User: An aspartate sits amid largely nonpolar helical surface on my target, a bacterial DUF1330 domain-containing protein. What suits a nanobody to this site?

Target: MTYERIMGLNVIDDAEYQKYRAGMEPILNSMGGAFGFDFRVSEVLRSKSADPINRVFTIDFPSEEVMNQFFSHPDYLILKEQYLDHAVNSRTIISMHKKSD

Starting nanobody: QVQLQESGGGLVQAGGSLRLSCTTSGFDFSKYVLSWFRQAPGEEREFVGEIFLVVGATRYADSVKGRFTISRDNAKNTFYLQMNSLKTEDTAVYYCARGRFGIFDYKSPKNYDPWGQGTQVTVSS

In silico complex, binder last:
């Protein structure tokens, strides 16, 4: 059983976003999480959100509890503060759901 | 074999500055942090700060934040601890140590291996 988010971002500084990804991904993987799909958006044809979206990706966790632990992890929070918060000006949760193994 | 060696310790007056070095060999930086700890006589090793080796992000203990800076020179496999505005309570043996990403209790010395042999910093008034 896995827990998945589908996320839309408005990335405004790609270089800083890439530093965030490089730092957080090993932490994510060490906790059993992983990225699945990862797309740059060429054009938004329809959206329920007023926020721009230029990046869409999925991120999977073994459980909702592990997801909550990851997003509160001290290492993650440092990377968020130093890179993510300046690289992205909006975040849209497109979906959160449980997946069968 | 992973090896860490500190240098640059010495005697300095309060308010002064000192730069410590940690020369490293034998490990893959992509999975690790490099941390500085210090130990005053009769005390346990205390976390000072660390650098995330894959991206260069840093964090510091509250007692040194704003005064100490960690940096690196990848060409020399060397990490630095720049200590400014030194206080007598900064007197200690300073150690560098290797840790892994993903450790919740990052201030605990038990989560670090290997360690350097240490370098003495003495701050006089």
């Amino acid at each position: 059983m896995t827990y998945e988010r589908i996320m839309g971002l408005n990335v405004i500084d790609d270089a800083e976003y890439q530093k965030y990804r490089a730092g957080m991904e090993p932490i994510l993987n060490s906790m059993g999480g992983a990225f699945g799909f990862d797309f740059r958006v060429s054009e938004v044809l329809r959206s329920k959100s007023a926020d721009p979206i230029n990046r869409v990706f999925t991120i999977d966790f073994p459980s909702e509890e592990v997801m909550n632990q990851f997003f509160s992890h001290p290492d993650y929070l440092i990377l968020k503060e130093q890179y993510l918060d300046h690289a992205v000006n909006s975040r849209t949760i497109i979906s959160m759901h449980k997946k069968s193994d | 074999q992973v090896q860490l060696q500190e240098s640059g310790g010495g005697l300095v007056q309060a308010g002064g500055s000192l730069r410590l070095s940690c020369t490293t060999s034998g490990f893959d930086f992509s999975k690790y942090v490099l941390s500085w700890f210090r130990q005053a006589p009769g005390e346990e090793r205390e976390f000072v700060g660390e650098i995330f080796l894959v991206v260069g992000a840093t964090r510091y203990a509250d007692s040194v934040k704003g005064r100490f800076t960690i940096s690196r020179d990848n060409a020399k496999n060397t990490f630095y601890l720049q200590m400014n505005s030194l206080k007598t309570e900064d007197t200690a043996v300073y150690y560098c140590a290797r840790g892994r990403f993903g450790i919740f209790d990052y201030k605990s010395p038990k989560n670090y291996d290997p360690w350097g042999q240490g370098t003495q910093v003495t701050v006089s008034s």

Model: That is target Asp75, which meets the binder's CDR2 and CDR3 loops. Every structure and binding effect discussed here is a computational prediction, not a measurement.

User: Binder Phe101, in CDR3, rests on target Pro26 and Ile27. What is the expected outcome of Phe101→Leu?

Model: Probably much improved binding, so this mutant becomes the template for further replacements. Leucine keeps both contacts, suggesting that this nonpolar patch accommodates a smaller aliphatic group better than a ring.

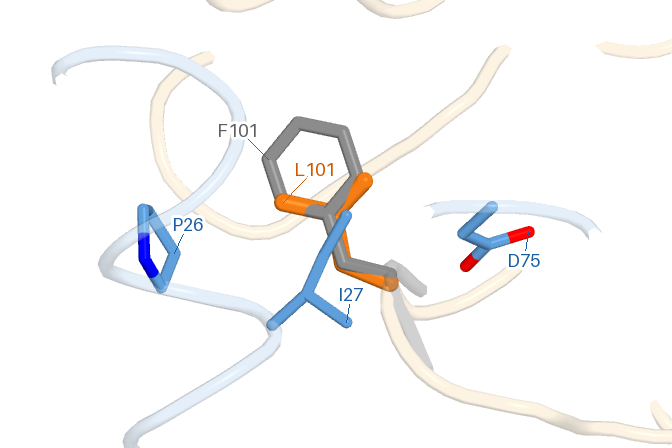
Phe101→Leu, with the old side chain gray, the new one orange, and target Pro26, Ile27 and Asp75 blue. Each close-up shows one of several predicted models, with close polar atoms joined by dashes; only those that persist from model to model count as bonds in the text.

User: Binder Gly56 in CDR2 grazes target Tyr83, while Phe104 in CDR3 lies against His73 and Pro74. Does Gly56→Asp/Phe104→Glu raise, lower or preserve binding?

Model: It lowers predicted binding. Asp56 gains a backbone hydrogen bond to target Tyr83, but binder Val55 and Arg59 each lose a hydrogen bond, and Glu104 keeps only Pro74. Added negative charge may suit this surface poorly, though neither replacement is isolated.

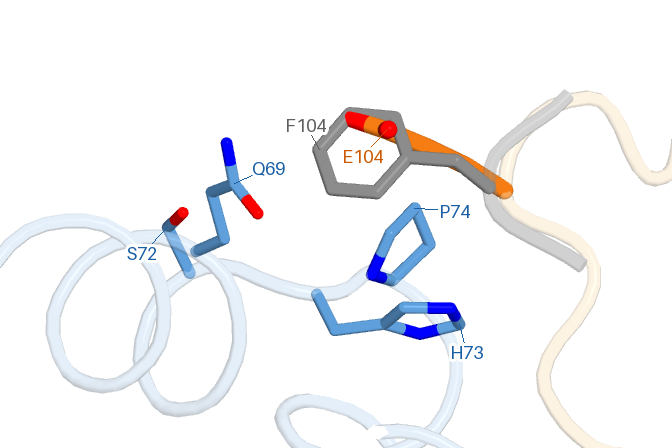
Phe104→Glu beside target Gln69, Ser72, His73 and Pro74.

User: Binder Tyr106 in CDR3 leans on target Pro74. Does Tyr106→Pro reduce binding?

Model: Yes, sharply in the prediction, and no reliable pose emerges. Proline probably both removes aromatic packing and constrains the loop.

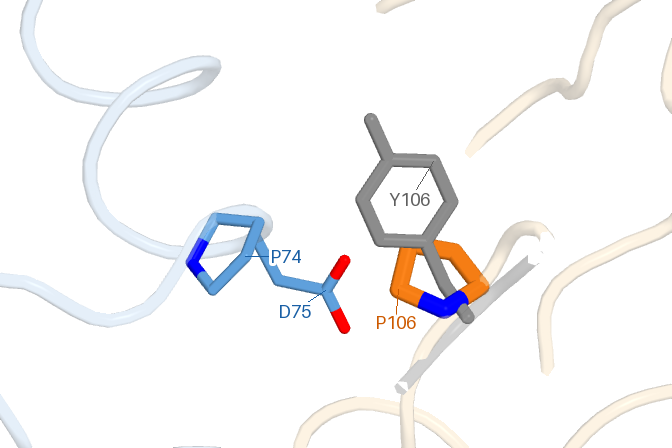
Tyr106→Pro beside target Pro74 and Asp75.

User: Binder Ser30 in CDR1 only brushes target Pro26. Would you keep Ser30→Asn or drop it?

Model: Either way; predicted binding hardly shifts, and the template retains serine. Asparagine makes the same marginal contact, so the position looks peripheral.

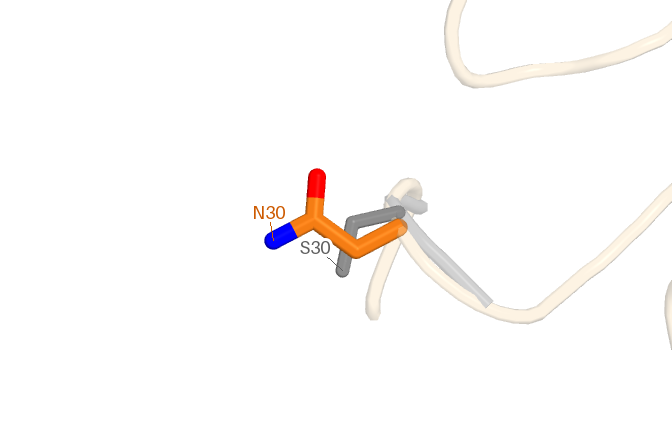
Ser30→Asn, with no target residue near enough to draw.

User: Binder Val55 in CDR2 nestles against target Ala22, Gly23 and Tyr83, with a backbone hydrogen bond to Tyr83. Which binds more tightly, Val55→Asp or the template?

Model: The template, by a wide predicted margin. The mutant cannot be placed confidently, plausibly because burying a carboxylate here strips away its water without enough compensation.

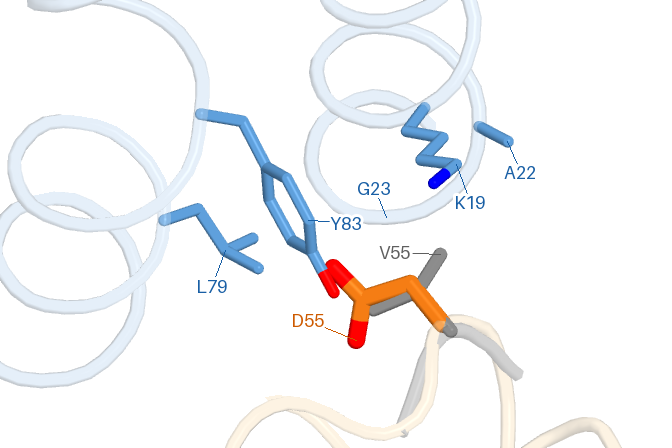
Val55→Asp laid onto the template's pose, near target Lys19, Ala22, Gly23 and Tyr83.

User: Binder Ala57 touches target Tyr83, and the backbone of binder Gly102 hydrogen-bonds to His73 and Asp75. What should I expect from Ala57→Trp/Gly102→Gln?

Model: Probably greatly diminished binding, with no dependable pose. Both replacements add bulk where the loops approach the target closely, so either could cause crowding.

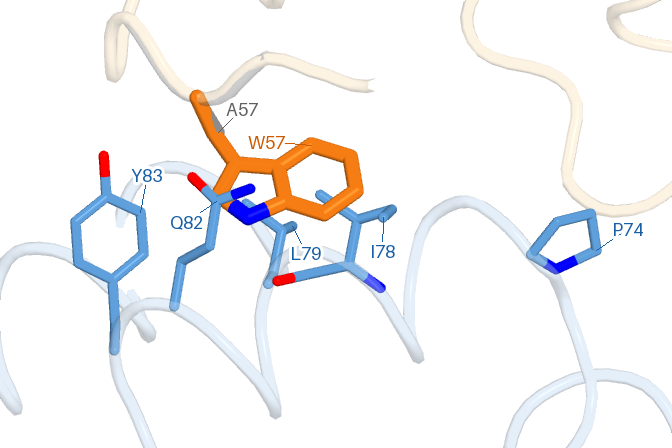
Ala57→Trp laid onto the template's pose, near target Ile78, Gln82 and Tyr83.

User: In CDR2, Phe52 lies against target Asp75, while Val54 skims Ala22 and Gly23. Does Phe52→His/Val54→Leu raise, lower or preserve binding?

Model: It lowers computed binding substantially. His52 still meets Asp75, Leu54 skims Ala22 and Pro26, and binder Ala57 loses target Tyr83. These modest changes do not explain so large a drop.

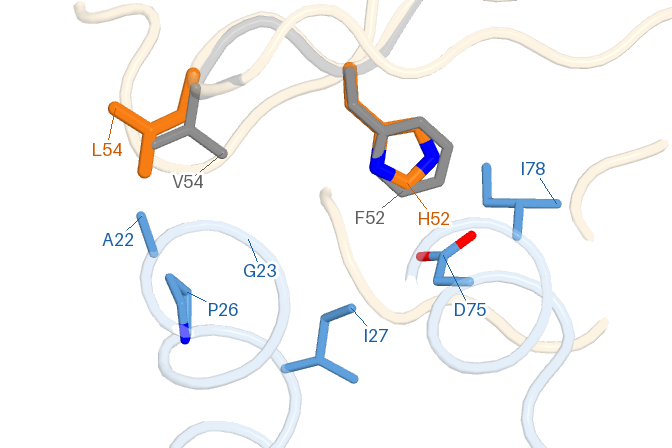
Phe52→His/Val54→Leu beside target Ala22, Gly23, Pro26 and Asp75.

User: Binder Arg59 in CDR2 forms a salt bridge with target Asp75, hydrogen-bonds to Pro74's backbone and touches Ile78. Binder Gly102 bonds to His73 and Asp75. Does Arg59→Tyr/Gly102→Gln reduce binding?

Model: Yes, predicted binding falls steeply, leaving no trustworthy pose. Tyrosine cannot supply the positive charge, but both mutants containing Gln102 fare badly, so losing glycine might alone suffice.

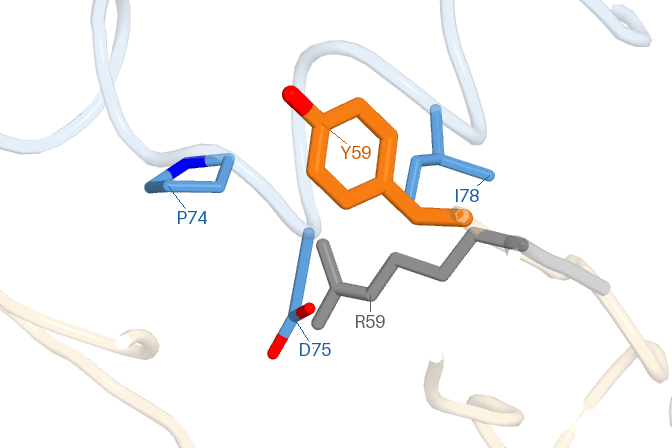
Arg59→Tyr beside target Pro74, Asp75 and Ile78.

User: Binder Val54 scarcely reaches target Ala22 and Gly23. Would you keep Val54→Ala?

Model: Either way; expected binding is about the same, and valine stays. Alanine makes no steady contact, implying that this side chain contributes little.

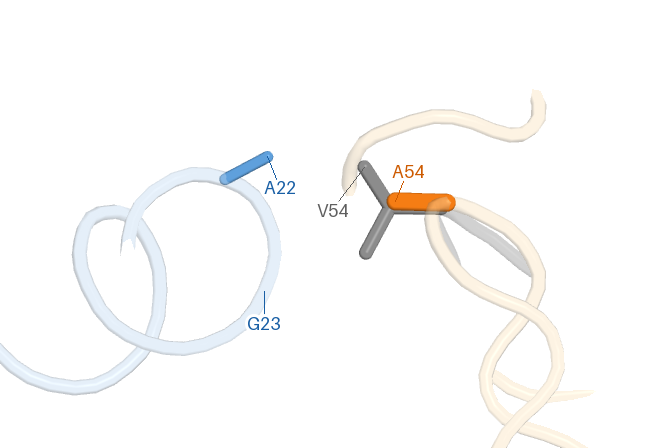
Val54→Ala beside target Ala22 and Gly23.

User: Binder Ile103 in CDR3 lightly touches target His73 and Asp75. Which binds more tightly, Ile103→His or the template?

Model: Neither; they look equivalent as modelled, so the template stands. Histidine touches the same pair just as lightly, which may explain the tolerance, although binder Leu101 loses target Pro26.

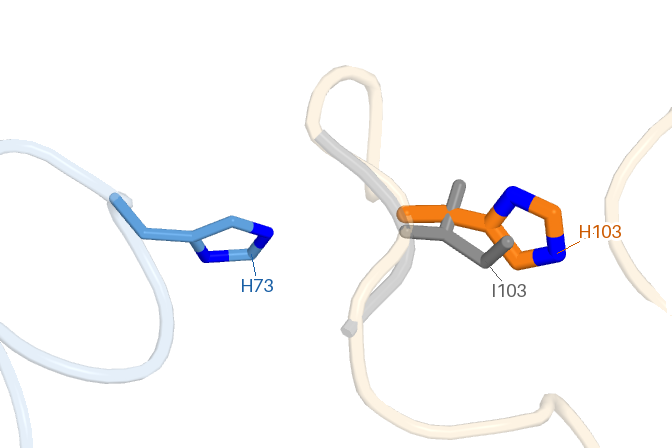
Ile103→His beside target His73.

User: What is the expected outcome of Phe52→Gln, replacing the binder ring that rests on target Asp75?

Model: Probably diminished binding. Glutamine hydrogen-bonds to Asp75's backbone and reaches Ile78 and Leu79, while binder Ala57 loses Tyr83 and Leu101 trades Pro26 for Asp75. The new contacts may not repay the cost of burying a polar amide.

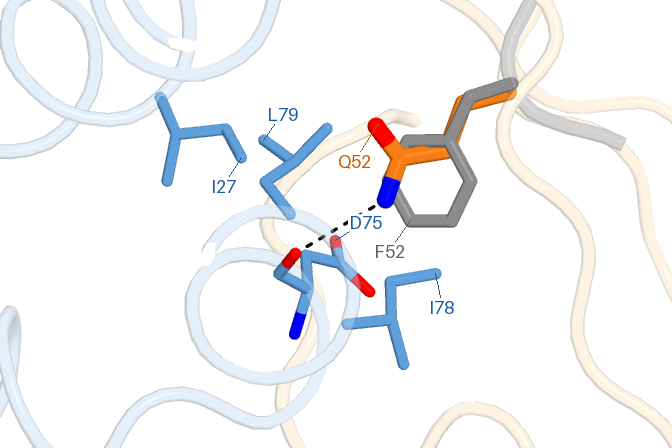
Phe52→Gln beside target Ile27, Asp75, Ile78 and Leu79.

User: Binder Val54 grazes target Ala22 and Gly23, and binder Leu101 covers Pro26 and Ile27. Does Val54→Ile/Leu101→Thr raise, lower or preserve binding?

Model: It lowers predicted binding greatly, and the pose is uncertain. Since position 54 tolerates alanine, the likelier cause is threonine, short and polar for that patch, though this is not isolated.

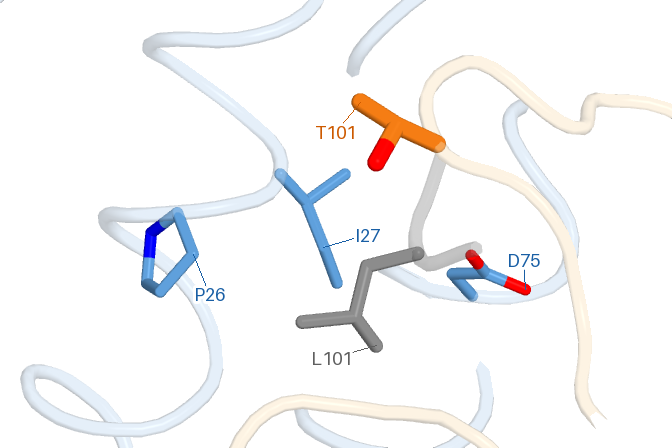
Leu101→Thr laid onto the template's pose, near target Pro26, Ile27 and Asp75.

User: Binder Phe52 contacts target Asp75, and binder Gly56 brushes Tyr83. Does Phe52→Leu/Gly56→Pro reduce binding?

Model: No, it increases predicted binding greatly, and this mutant becomes the template. Leu52 fits against target Asp75, Ile78 and Leu79, and Pro56's backbone hydrogen-bonds to Tyr83. Binder Val54 now presses on Gly23, Val55 on Lys19 and Ala57 on Ile78. In exchange, Val55 loses its hydrogen bond to Tyr83, Ala57 leaves Tyr83, and Leu101 leaves Pro26. Leucine may offer glutamine's reach without its polarity while proline stiffens the loop, but their contributions are not separated.

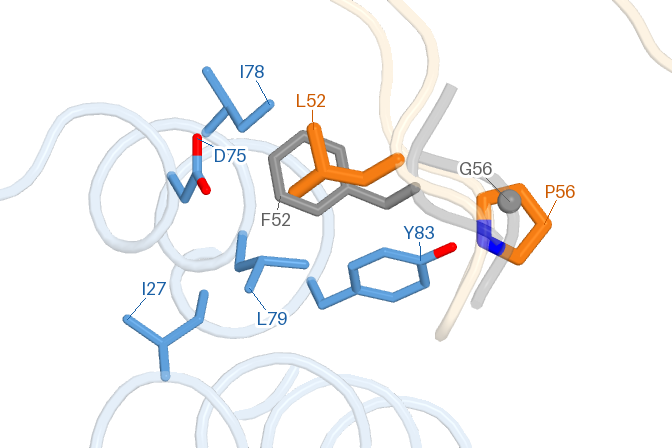
Phe52→Leu/Gly56→Pro beside target Asp75, Ile78, Leu79 and Tyr83.

User: Binder Thr58 in CDR2 makes a backbone hydrogen bond to target Gln82. Would you keep Thr58→Gly or drop it?

Model: Drop it; modelled binding suffers badly. The bond disappears, and binder Leu52 and Ala57 both lose target Ile78, although Phe104 gains Pro74. Glycine probably loosens the strand, so even a backbone contact can depend on the side chain.

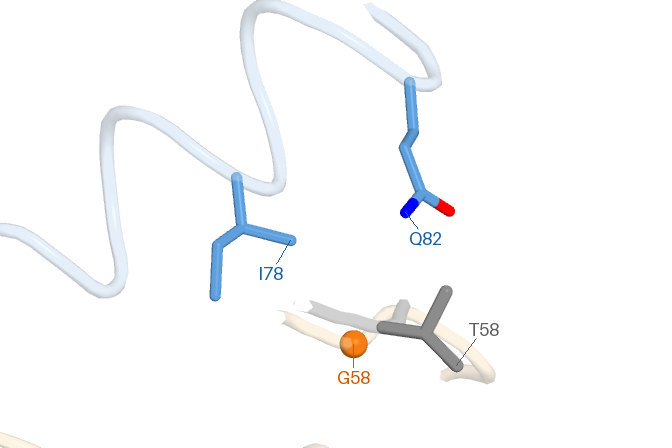
Thr58→Gly beside target Ile78 and Gln82.

User: Binder Pro56 bonds through its backbone to target Tyr83. Which binds more tightly, Pro56→Asn or the template?

Model: The template is predicted to. Asparagine merely grazes Tyr83, binder Val55 loses Lys19 and Ala57 loses Ile78, while Phe104 gains Pro74. This supports a contribution from proline itself, perhaps through loop shape.

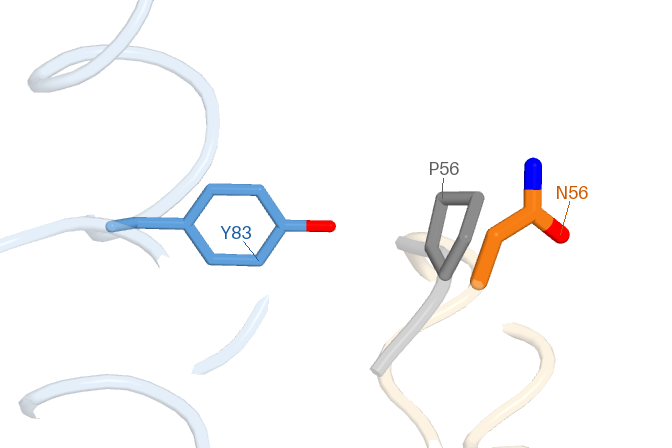
Pro56→Asn beside target Tyr83.

User: Binder Leu101 sits against target Ile27, and binder Phe104 against Met31 and His73. What should I expect from Leu101→Val/Phe104→Leu?

Model: Probably much weaker binding, without a convincing pose. Both side chains stay nonpolar but shrink, so one or both may fall short of their partners.

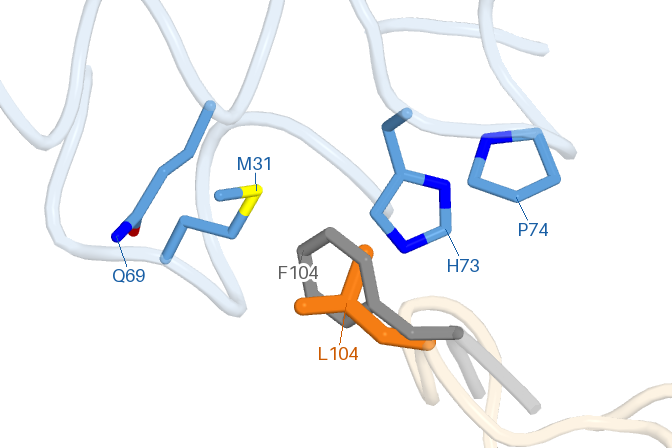
Phe104→Leu beside target Met31, Gln69, His73 and Pro74.

User: Which design comes out best overall?

Model: The one carrying Phe52→Leu/Gly56→Pro/Phe101→Leu. It is predicted to bind far better than the start, with moderate confidence in its interface.

Its sequence: QVQLQESGGGLVQAGGSLRLSCTTSGFDFSKYVLSWFRQAPGEEREFVGEILLVVPATRYADSVKGRFTISRDNAKNTFYLQMNSLKTEDTAVYYCARGRLGIFDYKSPKNYDPWGQGTQVTVSS

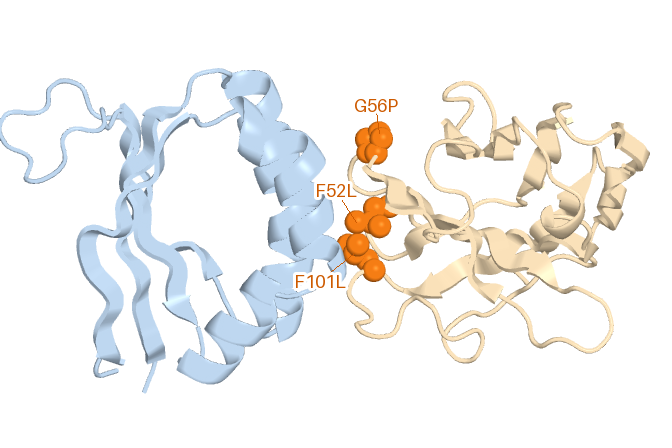
The whole final complex, with the target pale blue, the binder pale orange and side chains differing from the start as orange spheres.

User: What does this target want from a binder?

Model: The predictions favor fitted nonpolar packing around a polar centre. On the binder, that means leucine at 52 against target Ile78 and Leu79, leucine at 101 against Ile27, and valine at 55 against Lys19, Gly23 and Tyr83. Binder Pro56 and Thr58 appear to position backbone bonds to Tyr83 and Gln82, while Tyr106 supplies a ring against Pro74.

On evidence from paired replacements only, they also favor keeping binder Arg59 and Gly102 at target Asp75, a small residue at 57 and an aromatic one at 104. Binder positions 30, 54 and 103 look more tolerant. The predictions discourage polar or charged groups on the nonpolar patches, extra bulk where the loops fit closely, glycine at 58 and proline at 106.